# Side-chain choices for a minibinder against a deazaflavin-dependent oxidoreductase

The target was a deazaflavin-dependent oxidoreductase of the nitroreductase family, from Micromonosporaceae. Its binding site combined nonpolar strand residues, helices bearing aromatic and charged side chains, and a loop with exposed backbone groups.

Target sequence: MTELPVDQREYNRKLIAEFRASGRRIEDRPLLLLTTAGRRSGQPRTTPMMYIRVDDGMYVIASNAGAVNDPDWFRNLVAEPAVTVEAEGEEYAAVARPVADEDRPVLWTRICERYPFFTEHQNGVERKIPVVELLRRG

The design was a 64-residue minibinder that met this site mainly through two helices.

Starting sequence: DPGMTKPERLAKLLKTIDDELFDIRLAAGVVTDDLPGEEKRSFAAAVRKDLRRMPSQLQAVLDS

The predicted pose of the binder on its target:
Amino acid sequence: MTELPVDQREYNRKLIAEFRASGRRIEDRPLLLLTTAGRRSGQPRTTPMMYIRVDDGMYVIASNAGAVNDPDWFRNLVAEPAVTVEAEGEEYAAVARPVADEDRPVLWTRICERYPFFTEHQNGVERKIPVVELLRRG
Amino acid sequence: DPGMTKPERLAKLLKTIDDELFDIRLAAGVVTDDLPGEEKRSFAAAVRKDLRRMPSQLQAVLDS
């Protein structure tokens, strides 16, 4: 791995195309596509990301790889919670709901058991890394 | 630790690293020229921190 490429969007564009062409499923990867409305443009923004199921809930983690800032997709869904999810062979409308502070601690513990690196991401930032539930509508 | 062999601990760690690298690659795909320079630098710093941990984690399992 040399340097971080200037434009890594080509990787994600190819992954999105492959995911869609393969019936919205790639190997044993817990991958989904989340489409949010851009908070400035109103234009749809499709972002591939890992998800986790805890019990029957589906969650995405706005760690931004441990960076100090929230990712744009999280900022977008805060402004407009109506989103589209492509996951597990389906495409459906959903509501993105950030997990409330009172529910977060138990959920965070379970998430970090599955993905220990989120503990390190949280330790490295002052912001509380958002956990977002994706609630299927229809 | 109890009940898990060194090969099993190594396999679990490698899977964790694989998941972390995948998370990094996906996050990198939203880093654009349009982002403020500070955000780009913060992303790069976070990635370096994650990558720096991996050799030490692997060595600790191998040495255990």

Every structure here was predicted, and every binding outcome was inferred from those predictions, with nothing measured. Each step made one substitution in the current lead, meaning the best design up to that point, and was judged against it.

## Contacts with the target's helices

In the first step, the binder's Arg25 to Phe was computed to be strongly unfavorable. The arginine, in the first helix, had rested against the target's Tyr11. Pairing that tyrosine with another ring might look reasonable, but the variant could not be placed reliably on the target, so no contacts explained the drop.

Asp19 to Val, in the same helix, left computed binding about level. The aspartate had formed a salt bridge with the target's Arg114 and lain against its Met50 and Tyr115. Valine gave up the bridge, kept the packing and reached the target's Phe117, so added nonpolar contact may have offset the lost charge pair. The starting design remained the current lead.

In the second helix, Glu39 to Lys ranked worse.

Scratch that order of presentation only in detail: the glutamate's contacts are taken up below.

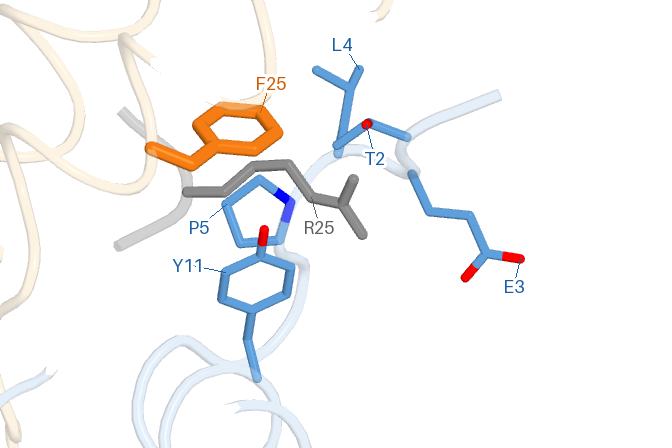
Arg25 to Phe near the target's Tyr11, with the old side chain in gray, the new one in orange and target residues in blue. Here and below, any dashes link polar atoms that lie close in one sampled model; the discussion ignores those that don't recur across predictions.



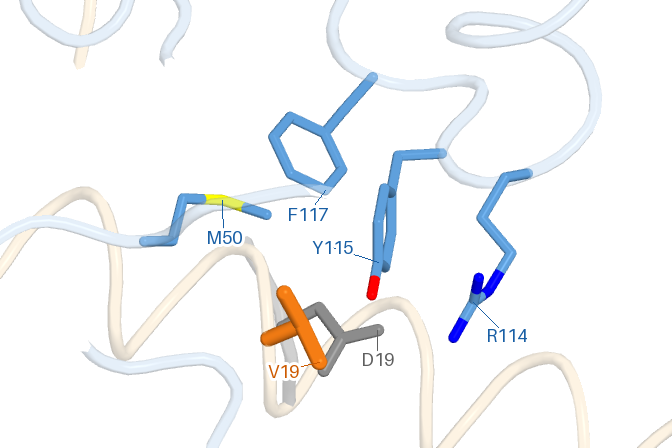
Asp19 to Val among the target's Met50, Arg114, Tyr115 and Phe117.

The binder's Glu39 had packed against and hydrogen-bonded to the target's Asn69, while forming a salt bridge with its Arg75. Lysine kept only the packing. Losing the polar interactions probably outweighed gains elsewhere, which included a salt bridge from the binder's Asp33 to the target's Arg9.

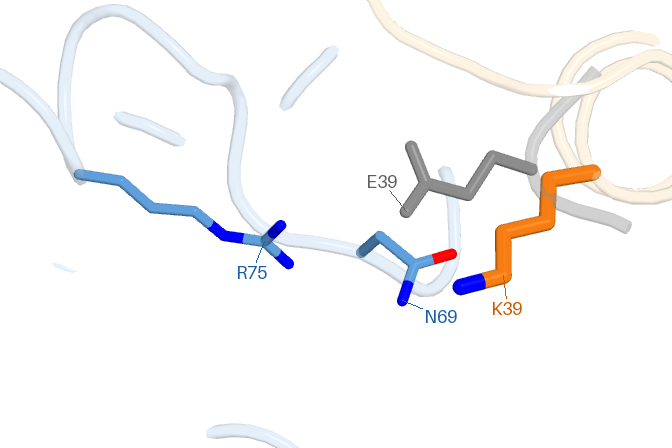
Glu39 to Lys beside the target's Asn69 and Arg75.

With Glu20 to Ile, computed binding went down sharply. This first-helix glutamate had lain against the target's Phe117, whereas the isoleucine variant had no dependable binding pose. An aromatic neighbor was thus no guarantee that a hydrophobic side chain would suit the position.

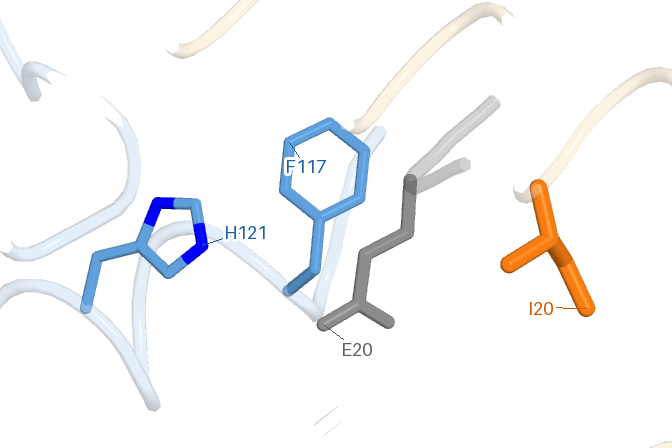
Glu20 to Ile near the target's Phe117 and His121.

Glu20 to Tyr also ranked far worse. A ring could in principle have stacked on the target's Phe117, but the modelled complex was again too uncertain to interpret. Together, the two variants suggested that the position preferred a flexible, polar side chain to a branched or aromatic one.

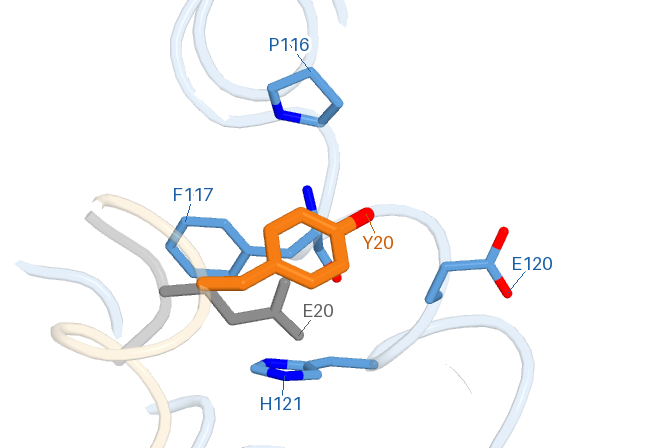
Glu20 to Tyr, overlaid on the current lead's pose, with the target's Pro116, Phe117, Glu120 and His121.

## Along the target's strands and neighboring loop

Val30 to Gln was computed to be favorable. Valine, in the first helix, had only grazed the target's Asn12 and Thr47, while glutamine settled against Thr47. Its greater reach and polar tip plausibly suited that hydroxyl-bearing neighbor. This variant became the current lead.

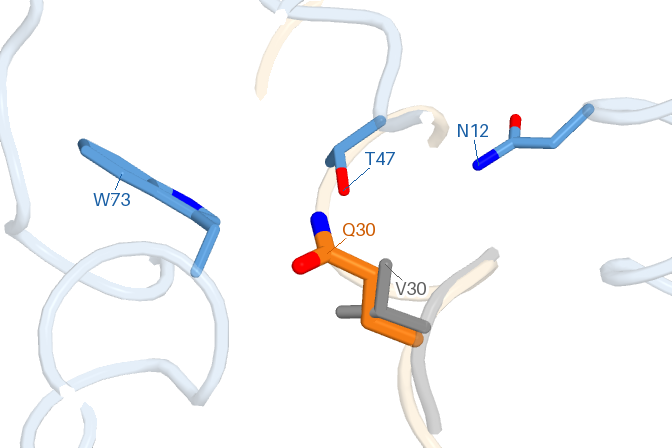
Val30 to Gln with the target's Asn12, Thr47 and Trp73.

Leu26 to Gly sent computed binding down. Leucine had nestled among the target's Leu31, Pro48 and Met49, with its backbone hydrogen-bonded to the target's Asn12. Glycine retained only a faint contact with Pro48. Emptying this hydrophobic patch was the likely cost, and glycine's flexibility may also have loosened the helix.

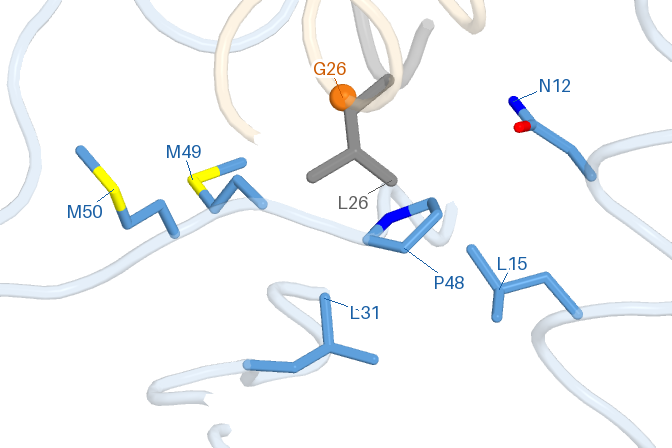
Leu26 to Gly among the target's Asn12, Leu31, Pro48 and Met49.

Asp50 to Gln, in the second helix, sent computed binding up. Aspartate had hydrogen-bonded to the target's His121. Glutamine instead packed against that histidine and bonded to the backbone of the target's Ala65, perhaps because its longer side chain could both donate and accept hydrogen bonds.

Other contacts shifted too: the binder's Glu20 took up a hydrogen bond to the target's His121, and the binder's Phe43 met the target's Asn64, although the binder's Glu39 came near the like charge of the target's Asp72. The current lead now carried both Gln30 and Gln50.

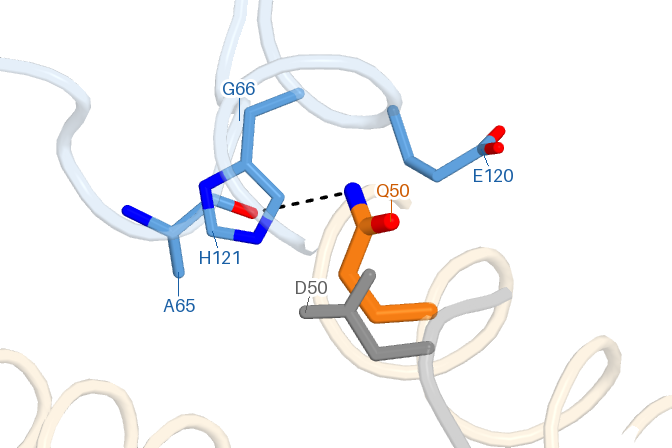
Asp50 to Gln with the target's Ala65, Gly66, Glu120 and His121.

Gly29 to Ser ranked about the same and was not kept. Glycine had brushed the target's Gln8, Arg9 and Asn12, while serine packed against its Pro48. Even with a new salt bridge from the binder's Asp34 to the target's Arg9, the extra contact brought no clear predicted benefit.

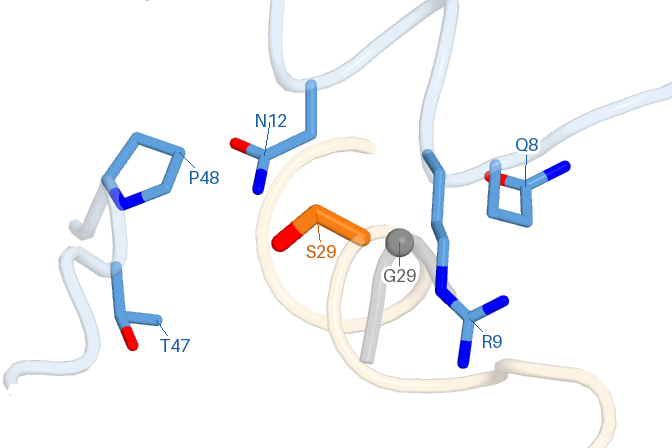
Gly29 to Ser near the target's Gln8, Arg9, Asn12 and Pro48.

## The binder's second helix

Lys49 to Arg was computed to be neutral. Lysine had scarcely reached the target's Gly124, and arginine made a hydrogen bond to the backbone of its Gly66. An exposed bond competes with water, which may explain why this one added so little.

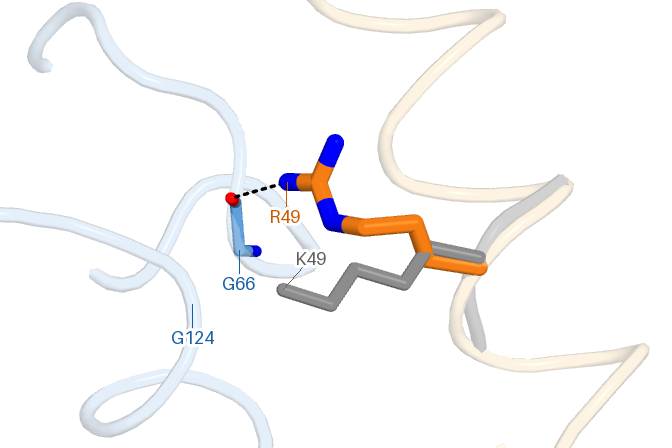
Lys49 to Arg with the target's Gly66 and Gly124.

Gly37 to Glu made no appreciable difference to the ranking. Neither residue held a lasting contact with the target, so the added charge apparently had nothing to act on.

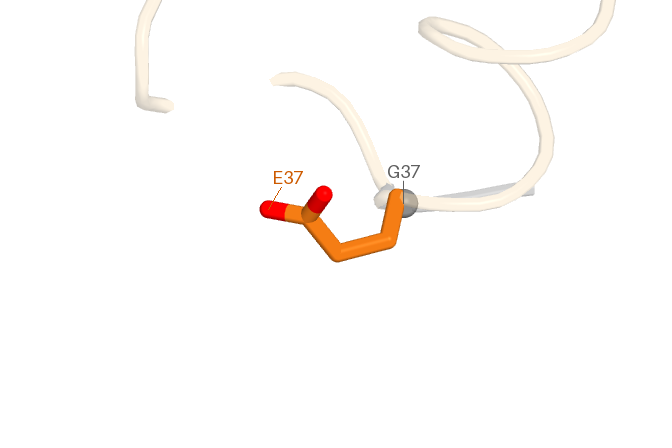
Gly37 to Glu, with no target residue close enough to be drawn.

After Ser42 to Ala, computed binding held steady. Serine had hydrogen-bonded to the backbone of the target's Val68, whereas alanine merely skimmed that residue and its neighbors. The bond seemed dispensable, or alanine's preference for helices made up for it.

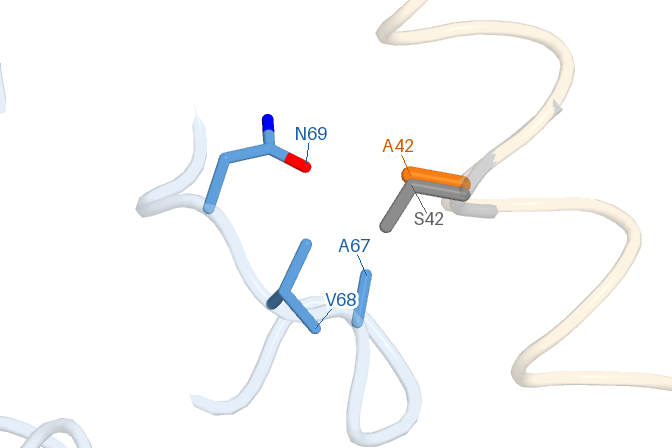
Ser42 to Ala beside the target's Ala67, Val68 and Asn69.

Lys49 to Gln ranked level with the current lead. Like lysine, glutamine made only glancing contact with the target's Gly124, suggesting that a positive charge mattered little here. None of these substitutions at positions 37, 42 and 49 was carried forward.

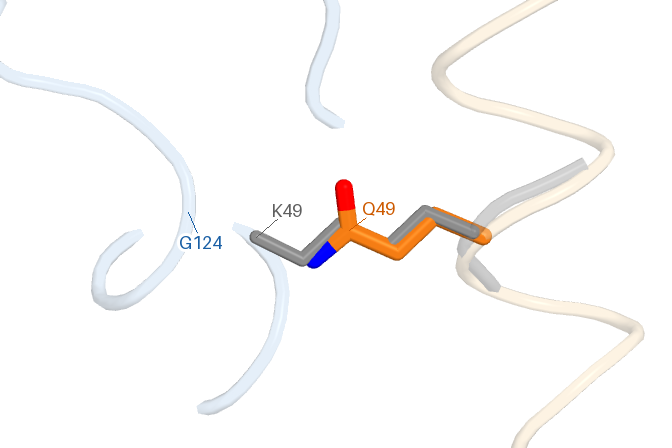
Lys49 to Gln near the target's Gly124.

## Polar contacts across both helices

Arg25 to Gln left computed binding essentially unchanged. Glutamine preserved the packing against the target's Tyr11 and added a hydrogen bond to it, while the binder's Phe22 lost touch with the target's Leu31. Set beside the phenylalanine result, this suggested that flexibility and polarity mattered more than charge. Arg25 stayed.

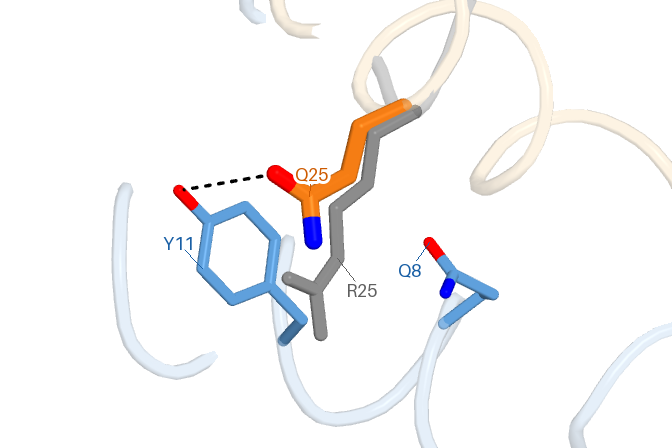
Arg25 to Gln beside the target's Gln8 and Tyr11.

Glu39 to Asn was computed to be strongly unfavorable. The shorter, neutral side chain bonded to the backbone of the target's Asn69, but lost both the packing on that residue and the salt bridge to the target's Arg75. Farther off, the bond between the binder's Glu20 and the target's His121 disappeared. Since lysine had kept the packing and suffered less, both length and negative charge probably counted.

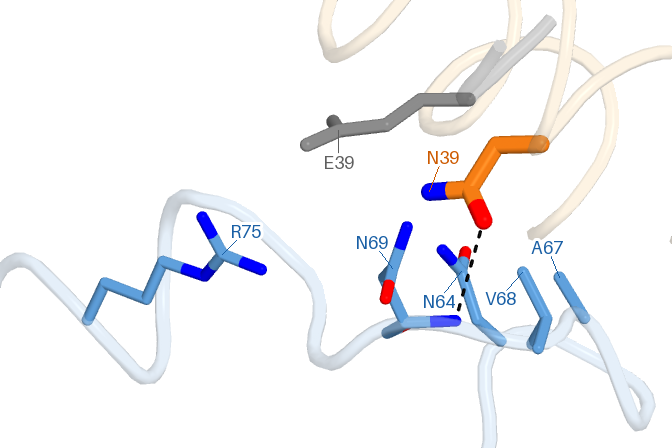
Glu39 to Asn with the target's Asn64, Val68, Asn69 and Arg75.

Gln50 to Met ranked worse. Glutamine had linked the target's Ala65 backbone and His121, but methionine kept no stable contact with the target. The two side chains are similar in length, which pointed to the amide's hydrogen bonding as something reach alone could not replace.

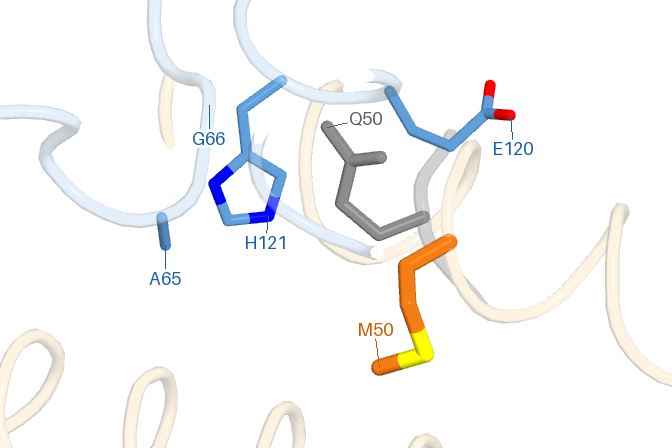
Gln50 to Met near the target's Ala65, Gly66, Glu120 and His121.

Asp19 to Glu was computed to be neutral and was not adopted. In the current lead, aspartate formed salt bridges with the target's Arg29 and Arg114. Glutamate kept the latter, along with the packing against the target's Tyr115. As with valine, the position appeared tolerant.

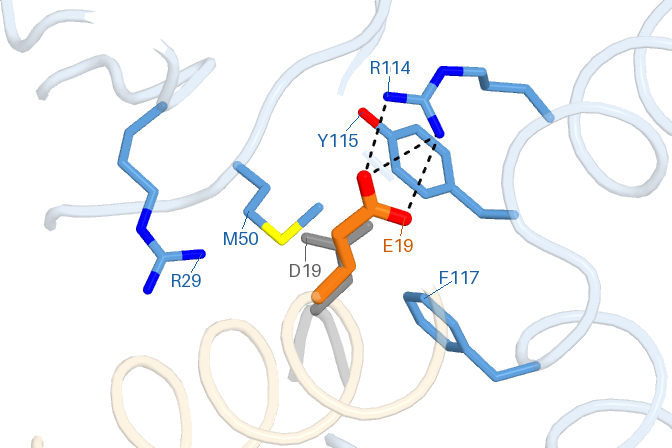
Asp19 to Glu among the target's Arg29, Arg114 and Tyr115.

With Glu20 to Arg, computed binding went down. Arginine still lay against the target's Phe117, but traded the hydrogen bond to its His121 for a salt bridge with its Glu120. Meanwhile the binder's Thr16, Phe43 and Ala46 lost packing against the target's Pro116, Asn64 and Ala67, respectively. The longer, positive side chain may have gained its charge pair at the expense of the wider fit.

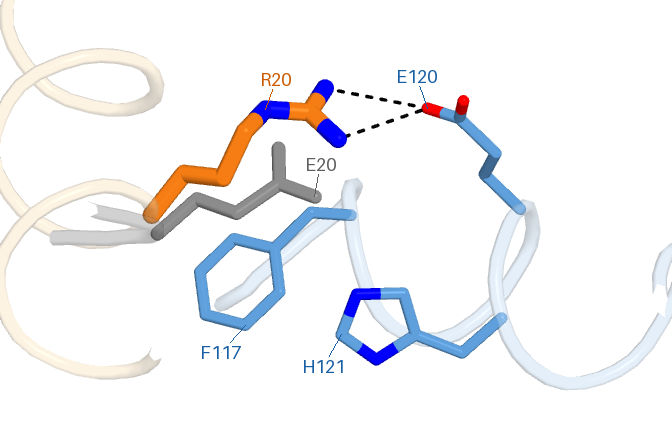
Glu20 to Arg with the target's Phe117, Glu120 and His121.

## The interface as a whole

The best design carried Val30 to Gln and Asp50 to Gln. It ranked far better than the starting design, and its interface was predicted with confidence.

Final sequence: DPGMTKPERLAKLLKTIDDELFDIRLAAGQVTDDLPGEEKRSFAAAVRKQLRRMPSQLQAVLDS

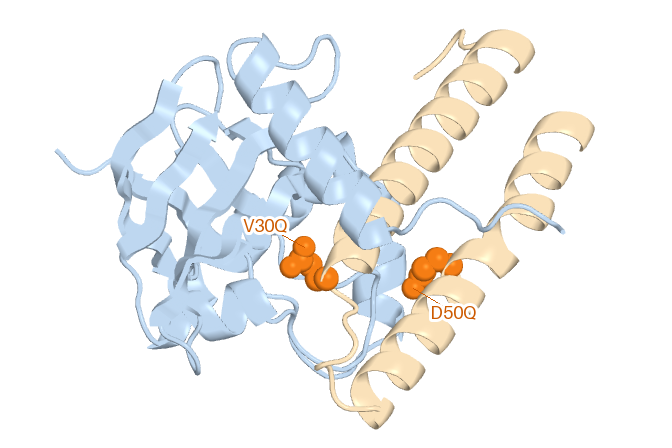
The final complex, with the target in pale blue, the binder in pale orange and the substituted Gln30 and Gln50 side chains as orange spheres.

The predictions favored a hydrophobic anchor supported by well-matched polar side chains. On the binder's first helix, that meant Leu26 against the target's Leu31, Pro48 and Met49, Gln30 reaching its Thr47, Glu20 beside its Phe117 and His121, and a flexible polar residue at binder position 25. On the second helix, they favored Glu39 pairing with the target's Asn69 and Arg75, and Gln50 spanning its Ala65 and His121.

Binder positions 19, 29, 37, 42 and 49 tolerated the substitutions tried. The predictions argued against stripping the side chain from position 26, putting phenylalanine at 25 or methionine at 50, and replacing the glutamate at 20 or 39, even when the replacement offered a new salt bridge or hydrogen bond.